# Minibinder substitutions against a Haliscomenobacter TPM domain-containing protein

The target was a TPM domain-containing protein from Haliscomenobacter.

Target sequence: MIKFLSSEEEKRVIDCIKEAEAATTGEIRVHLQGKVQKTAWEDALKVFDHLKMADTQDRNGVLIFIVPKDHQLVIIGDKGIHDRVMNHFWVGVRDEMLQHFRNKDFAGGLCAGVKLIGAKLHKHFPCGDADNGNELPDDISYDM

Starting minibinder: MKVEELREEFEETAREIEKALESEDLDGAQFNLYYLMLSFRYGKEDVKEDDKEEVERLIRYFKKKFVELKERLIEKLER

Modelled complex:
Amino acid sequence: MIKFLSSEEEKRVIDCIKEAEAATTGEIRVHLQGKVQKTAWEDALKVFDHLKMADTQDRNGVLIFIVPKDHQLVIIGDKGIHDRVMNHFWVGVRDEMLQHFRNKDFAGGLCAGVKLIGAKLHKHFPCGDADNGNELPDDISYDM
Amino acid sequence: MKVEELREEFEETAREIEKALESEDLDGAQFNLYYLMLSFRYGKEDVKEDDKEEVERLIRYFKKKFVELKERLIEKLER
């Protein structure tokens, strides 16, 4: 099993996800894959479906899918958030993350992306006092 | 989502792909092509019966545009 993040980096990213999710009903998941199998897009969609990312009440799950070895980054927002943001938002998130990745700051790049997505989710899907459910299984997943 | 909002989303995304191709930002063009594909997928969901024909025509038109833009990207990647 090839590990792209150290244990410390993984904890940092998990903490970033939990912090971002604290103010929204939206869910953010990070998936790391060893290599591209078909295309990065097809692989990301398969992971999106496998993780049941569409299984939120507000259709506001967001998947960050990366293949570090093949330098691939795909971001998939479900219909609820997709319909509320413009194309340039996702481009901006990708560009911010790629700037960190070029400097080999993978945890920093992931956290930067998570924070930007979290702020947007907070704007459109703020967490109410009664909403404390986690609708999706895991914060980070791996495919080896 | 209203049909006019969907049309504006498709139009803007296509313009961003063209802009990325013209500036040789091939990764950006690919990223926006993926966004346009998502827009087609989600644009079909929960469409009012009265709007279904118009949404289908709109998506069919932009799928042709998508194919043209994807072919331009492939040509640039092969150079």

All structures and binding changes described here were predicted by computation, and none was observed in an experiment.

## The first helix and the binder's edges

In the first trial, the M1Y+E12Q form was predicted to bind worse than its parent, the starting design. The binder's N-terminal M1 had rested against target D83, while E12, on the first helix, had grazed target M86 and H88. Neither replacement kept a steady contact, and binder Y42 lost its backbone hydrogen bond to target K79.

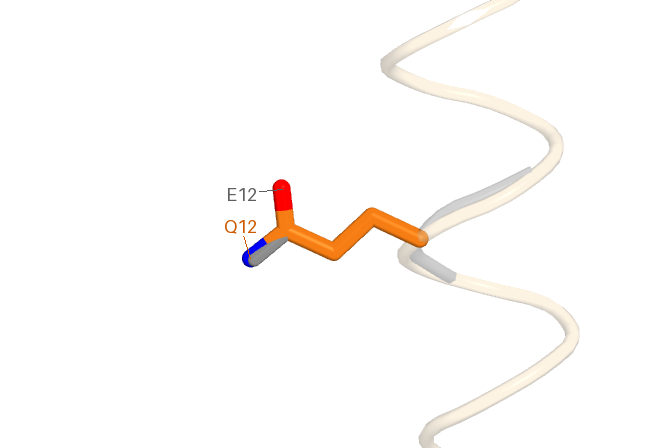
E12Q, with the old binder laid onto the new pose, has its old side chain in gray and its new one in orange, while no target residue (blue in the close-ups) is near enough to appear. In every panel, a dashed line is a polar contact in that particular model; the text follows the consensus of the predictions, so the two can differ.

Following S39A+D46E, predicted binding was greatly reduced. S39, on the binder's second helix, had hydrogen-bonded to target H82, whereas loop residue D46 had only brushed target K79. Alanine lacks the hydroxyl for that bond, a plausible cost, but the variant could not be placed reliably on the target.

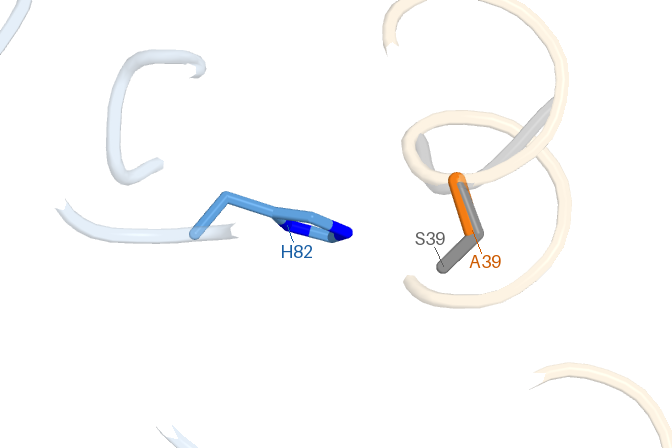
S39A is shown with target H82, the variant laid onto the parent's pose.

The binder bearing Q30E+E45I underperformed the parent by a wide predicted margin. Position 30, on the second helix, stayed marginal near target Q72. In the loop after that helix, E45 had formed a salt bridge with target R59 and lain against K79, and uncharged isoleucine did neither. Binder K44 reached target D83, but M1 lost that contact and E9 lost its hydrogen bond to target H82.

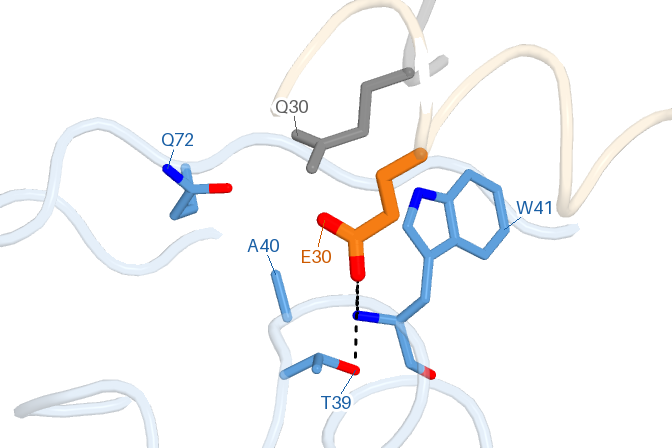
Q30E is shown with target T39, A40, W41 and Q72.

## The second helix and its neighbors

D25E+L38I was a predicted loser for binding. The binder's loop residue D25 had skimmed target R94, and glutamate made no steady contact. Binder L38 had nestled against target W41 and I76, but isoleucine kept only W41. Branching closer to the backbone may have suited this hydrophobic patch less well.

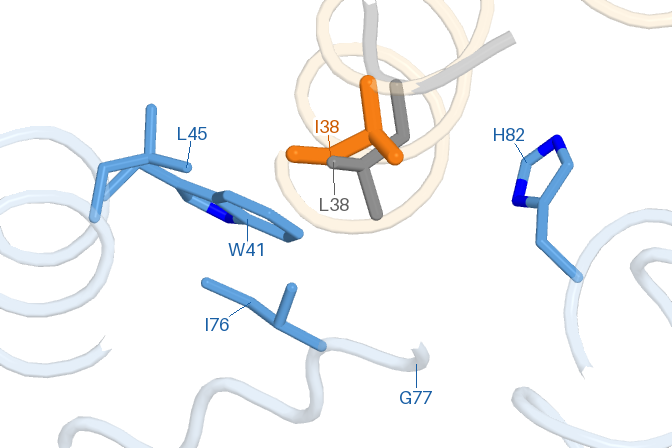
L38I is shown with target W41, L45, I76, G77 and H82.

Against the target, the S39G+Y42H form was predicted to perform far worse than the parent. Binder Y42 had hydrogen-bonded to the backbone of target G77 and leaned on D78, K79 and H82. Histidine has a shorter reach, while glycine removes the S39 hydroxyl and tends to destabilize helices. Either could have mattered, and the new pose was too uncertain to tell.

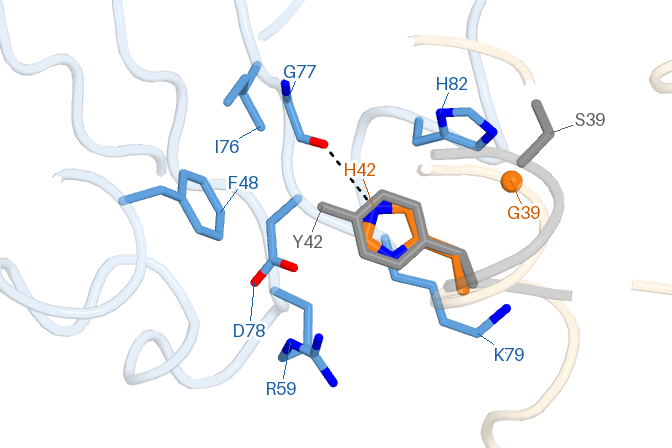
Y42H and S39G are shown with target F48, R59, I76, G77, D78, K79 and H82.

After E9D+Y34K, modelled binding was weaker. Lysine still lay against target W41, as binder Y34 had. On the first helix, aspartate lost the hydrogen bond from E9 to target H82, probably because it was too short.

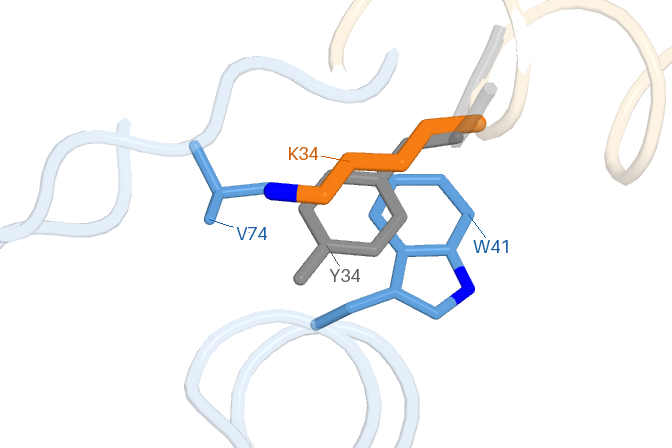
Y34K is shown with target W41 and V74.

The binder carrying L38D+Y42L fell far behind the parent in predicted binding. No dependable pose emerged, so the explanation rested on chemistry. Aspartate put a charge where leucine had met the target's hydrophobic W41 and I76, and leucine at 42 had no hydroxyl to offer target G77.

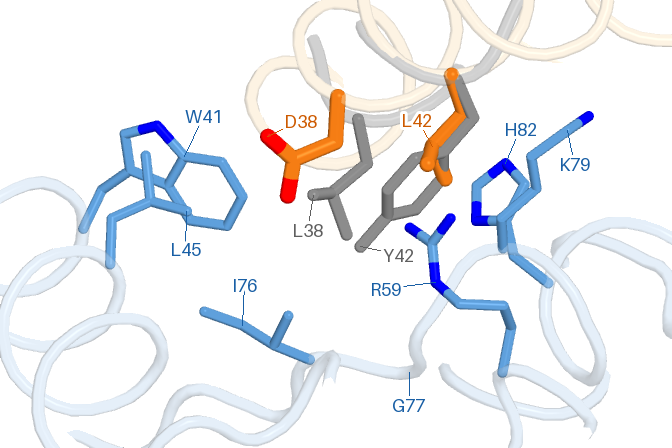
Y42L and L38D are shown on the parent's pose with target W41, L45, R59, I76, G77, K79 and H82.

E9Y+L38F counted as a heavy loss in predicted binding. Bulky rings replaced the binder's hydrogen-bonding partner for target H82 and its leucine beside target W41 and I76. Crowding was possible, but the model gave no trustworthy arrangement to confirm it.

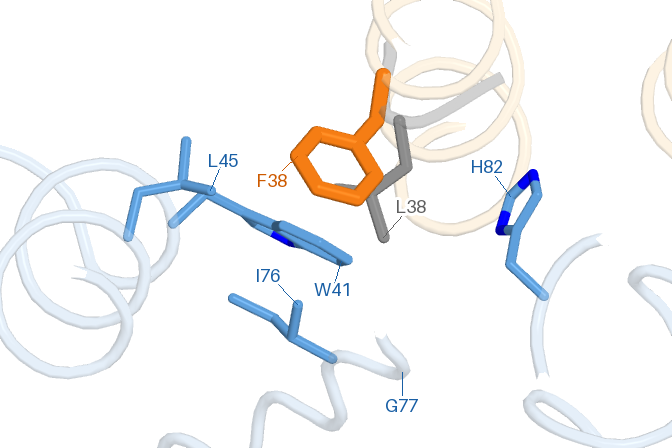
L38F is shown with target W41, L45, I76, G77 and H82.

## The rim of the interface

The E12L+D46Y form was expected to bind far worse than the parent. Binder E12 had only skirted target M86 and H88, and D46 target K79. Both substitutions traded an acid for a more hydrophobic side chain, but those faint contacts did not explain so large a drop, and the variant's placement was uncertain.

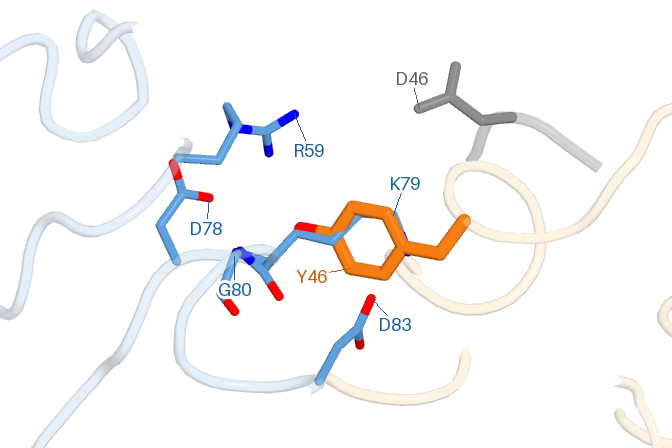
D46Y is shown on the parent's pose with target R59, D78, K79, G80 and D83.

Following D27Q+G28D, predicted binding was essentially unaltered. At the start of the binder's second helix, position 27 lost its backbone hydrogen bond to target R94. Aspartate, replacing a glycine that had hardly met R94, formed a salt bridge with it but also sat near the target's negative D95. These effects may have cancelled, and the parent was retained.

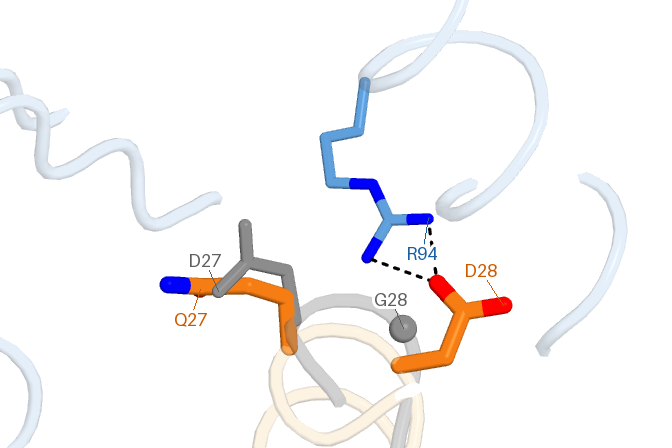
G28D and D27Q are shown with target R94.

## The middle of the second helix

The binder bearing M1H+Y35N was predicted to underperform the parent. Binder Y35 had covered target H82, N87 and W90, whereas the small asparagine only hydrogen-bonded to N87. Histidine lost M1's contact with target D83. Binder K2 also approached the like-charged target K79, and D27 lost its backbone bond to target R94.

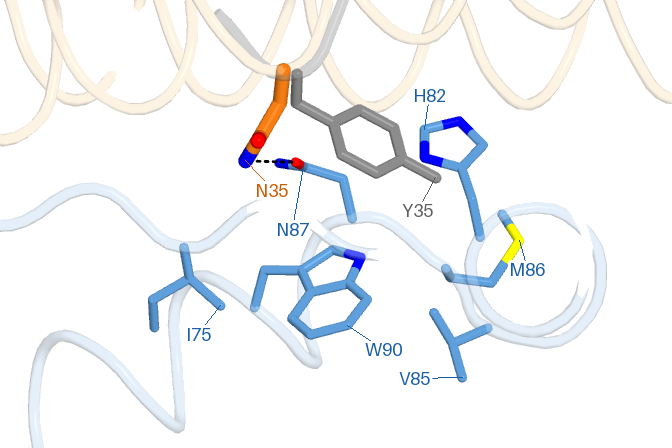
Y35N is shown with target I75, H82, V85, M86, N87 and W90.

Y34Q+Y35Q was a predicted winner for binding. Binder Q34 kept tyrosine's contact with target W41. Q35, longer than the asparagine tried before, stayed against target W90 and hydrogen-bonded to the backbone of I75, in a target strand. Satisfying that backbone group may have helped offset the loss of binder D27's bond to target R94 and binder R41's salt bridge to target D49. This variant became the parent.

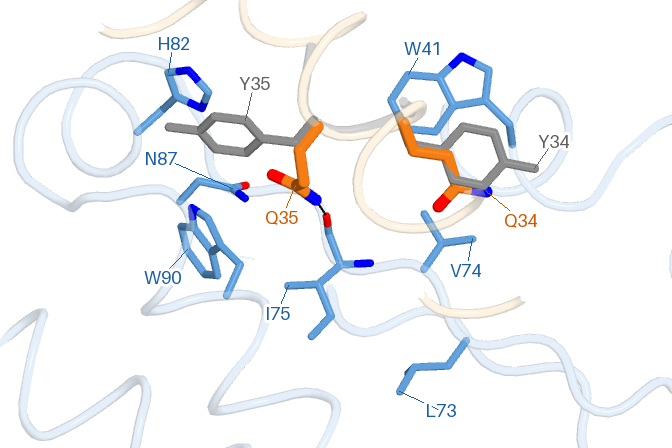
Y35Q and Y34Q are shown with target W41, L73, V74, I75, H82, N87 and W90.

## The loop beside target R59 and K79

Against the target, the E45R+D46E form was computed to perform worse than the new parent. Arginine still touched target K79, but replaced the salt bridge to R59 with a positive charge near both, which probably caused repulsion. Binder E46 lost aspartate's light touch on K79. Added contacts from binder Q35 to target N87 and binder L38 to target H82 did not compensate.

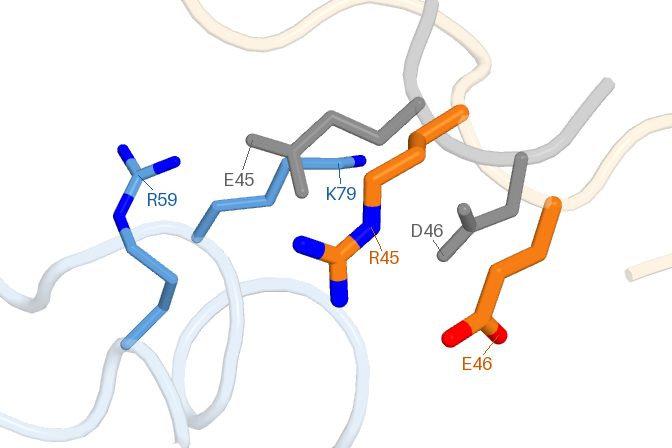
E45R and D46E are shown with target R59 and K79, the old binder laid onto the new pose.

With E22D+E45I, expected binding dropped sharply. Position 22, on the binder's first helix, had no steady target contact before or after. Isoleucine again gave up target R59 and K79, and binder M1 and E9 again lost their partners, although Q34, Q35 and L38 gained contacts. The repeated pattern pointed to E45I as the likely cause.

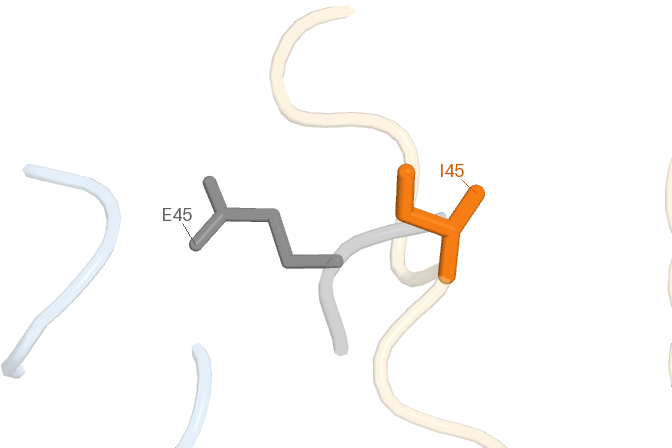
E45I is shown with the old binder laid onto the new pose and no target residue close enough to draw.

## Around target N87, R94 and H82

The binder bearing E16D+G28L outperformed the parent in predicted binding. On the first helix, E16 had only grazed target N87, and the shorter aspartate hydrogen-bonded to it. Leucine at 28 settled against target V91 and R94, supplying nonpolar surface that neither glycine nor the earlier aspartate offered. Binder Q35 also met target N87. Either substitution could have driven the gain, and both passed into the next parent.

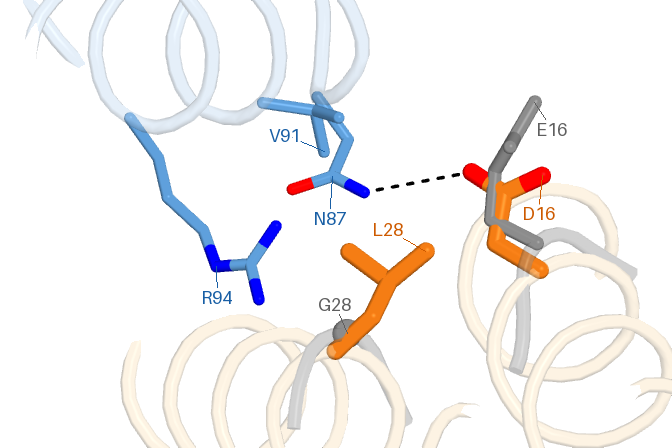
G28L and E16D are shown with target N87, V91 and R94.

L38V+S39T came out as a loser in predicted binding. Valine touched target W41 and H82 but, like isoleucine, missed I76. Threonine kept serine's hydrogen bond to H82. Binder R41 met target L45, while Y42 gained a bond to target D78 but lost its G77 contact and backbone bond to K79. Adjacent beta-branched residues may have shifted how the helix sat.

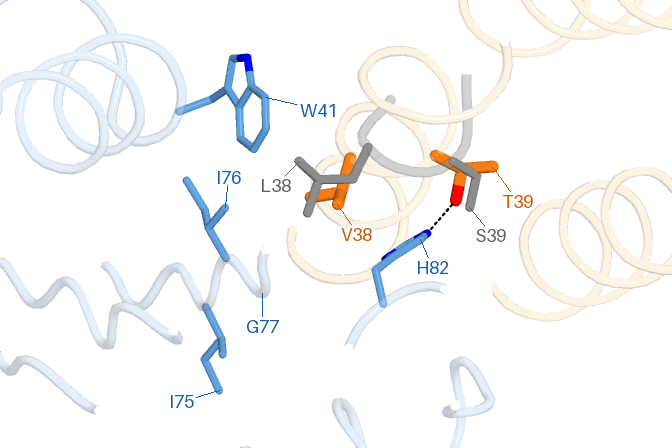
L38V and S39T are shown with target W41, I75, I76, G77 and H82.

The E9Q+R41V form was predicted to bind better than the parent. Binder E9 had hydrogen-bonded to target H82, and glutamine bonded to the backbone of both H82 and V85. Its amide has the same reach as glutamate but can also donate hydrogen bonds, which probably suited this stretch. Binder E12 gained bonds to the backbone of target N87 and H88. On the second helix, R41 had by then only brushed target L45 and D49, and valine made no steady contact. The pair was carried forward.

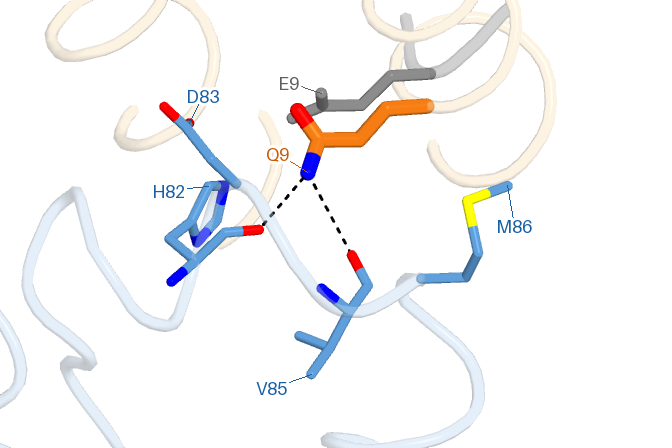
E9Q is shown with target H82, D83, V85 and M86.

Following S39T+E45D, modelled binding was reduced. Threonine kept the hydrogen bond to target H82 and added one through its backbone. Aspartate, however, lost the salt bridge to target R59 and scarcely reached K79, suggesting that length mattered alongside charge. Binder D46 paired with K79 but neared the like-charged target D83, and Y42 lost its backbone bond to K79.

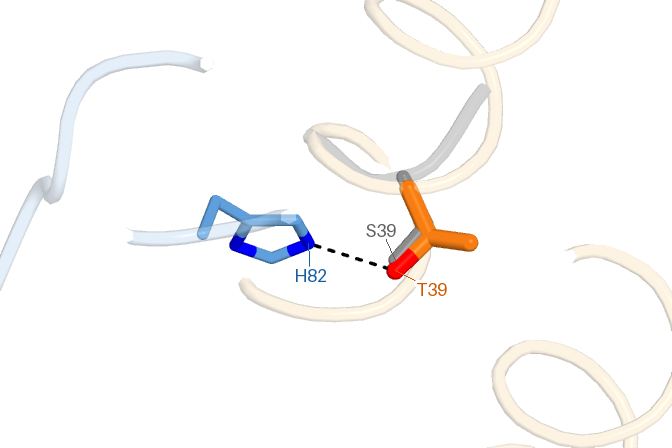
S39T is shown with target H82.

## The whole interface

The best design carried E9Q+E16D+G28L+Y34Q+Y35Q+R41V and was predicted to bind far better than the start, with a confidently modelled interface.

Final minibinder: MKVEELREQFEETARDIEKALESEDLDLAQFNLQQLMLSFVYGKEDVKEDDKEEVERLIRYFKKKFVELKERLIEKLER

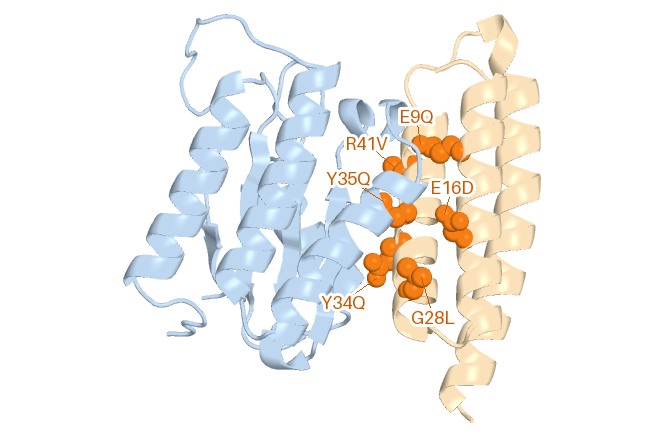
The final complex shows the target in pale blue, the binder in pale orange and the side chains that differ from the start as orange spheres.

Because substitutions came in pairs, preferences at single positions remained inferences. The predictions favored a hydrophobic face on the binder's second helix: L28 against target V91 and R94, F31 against I75, W90, V91 and R94, and M37 and L38 against W41, with L38 also reaching I76. F31 and M37 were never varied.

Around that face, they favored polar side chains of suitable length: binder Q9 for the backbone of target H82 and V85, E12 for that of N87 and H88, D16 and N32 for N87, and Q35 for the backbone of I75. Binder S39 supplied a small hydroxyl for target H82, Y42 a ring and hydroxyl for G77 through K79, and E45 a long acid for R59 and K79. Binder position 34 needed no aromatic ring, and position 41 needed no arginine.

The predictions disfavored variants with a charged, aromatic or beta-branched residue at binder position 38, a shorter side chain at 9, or a positive, hydrophobic or shortened one at 45. Every variant that replaced M1, S39, Y42 or D46 was also predicted to bind worse.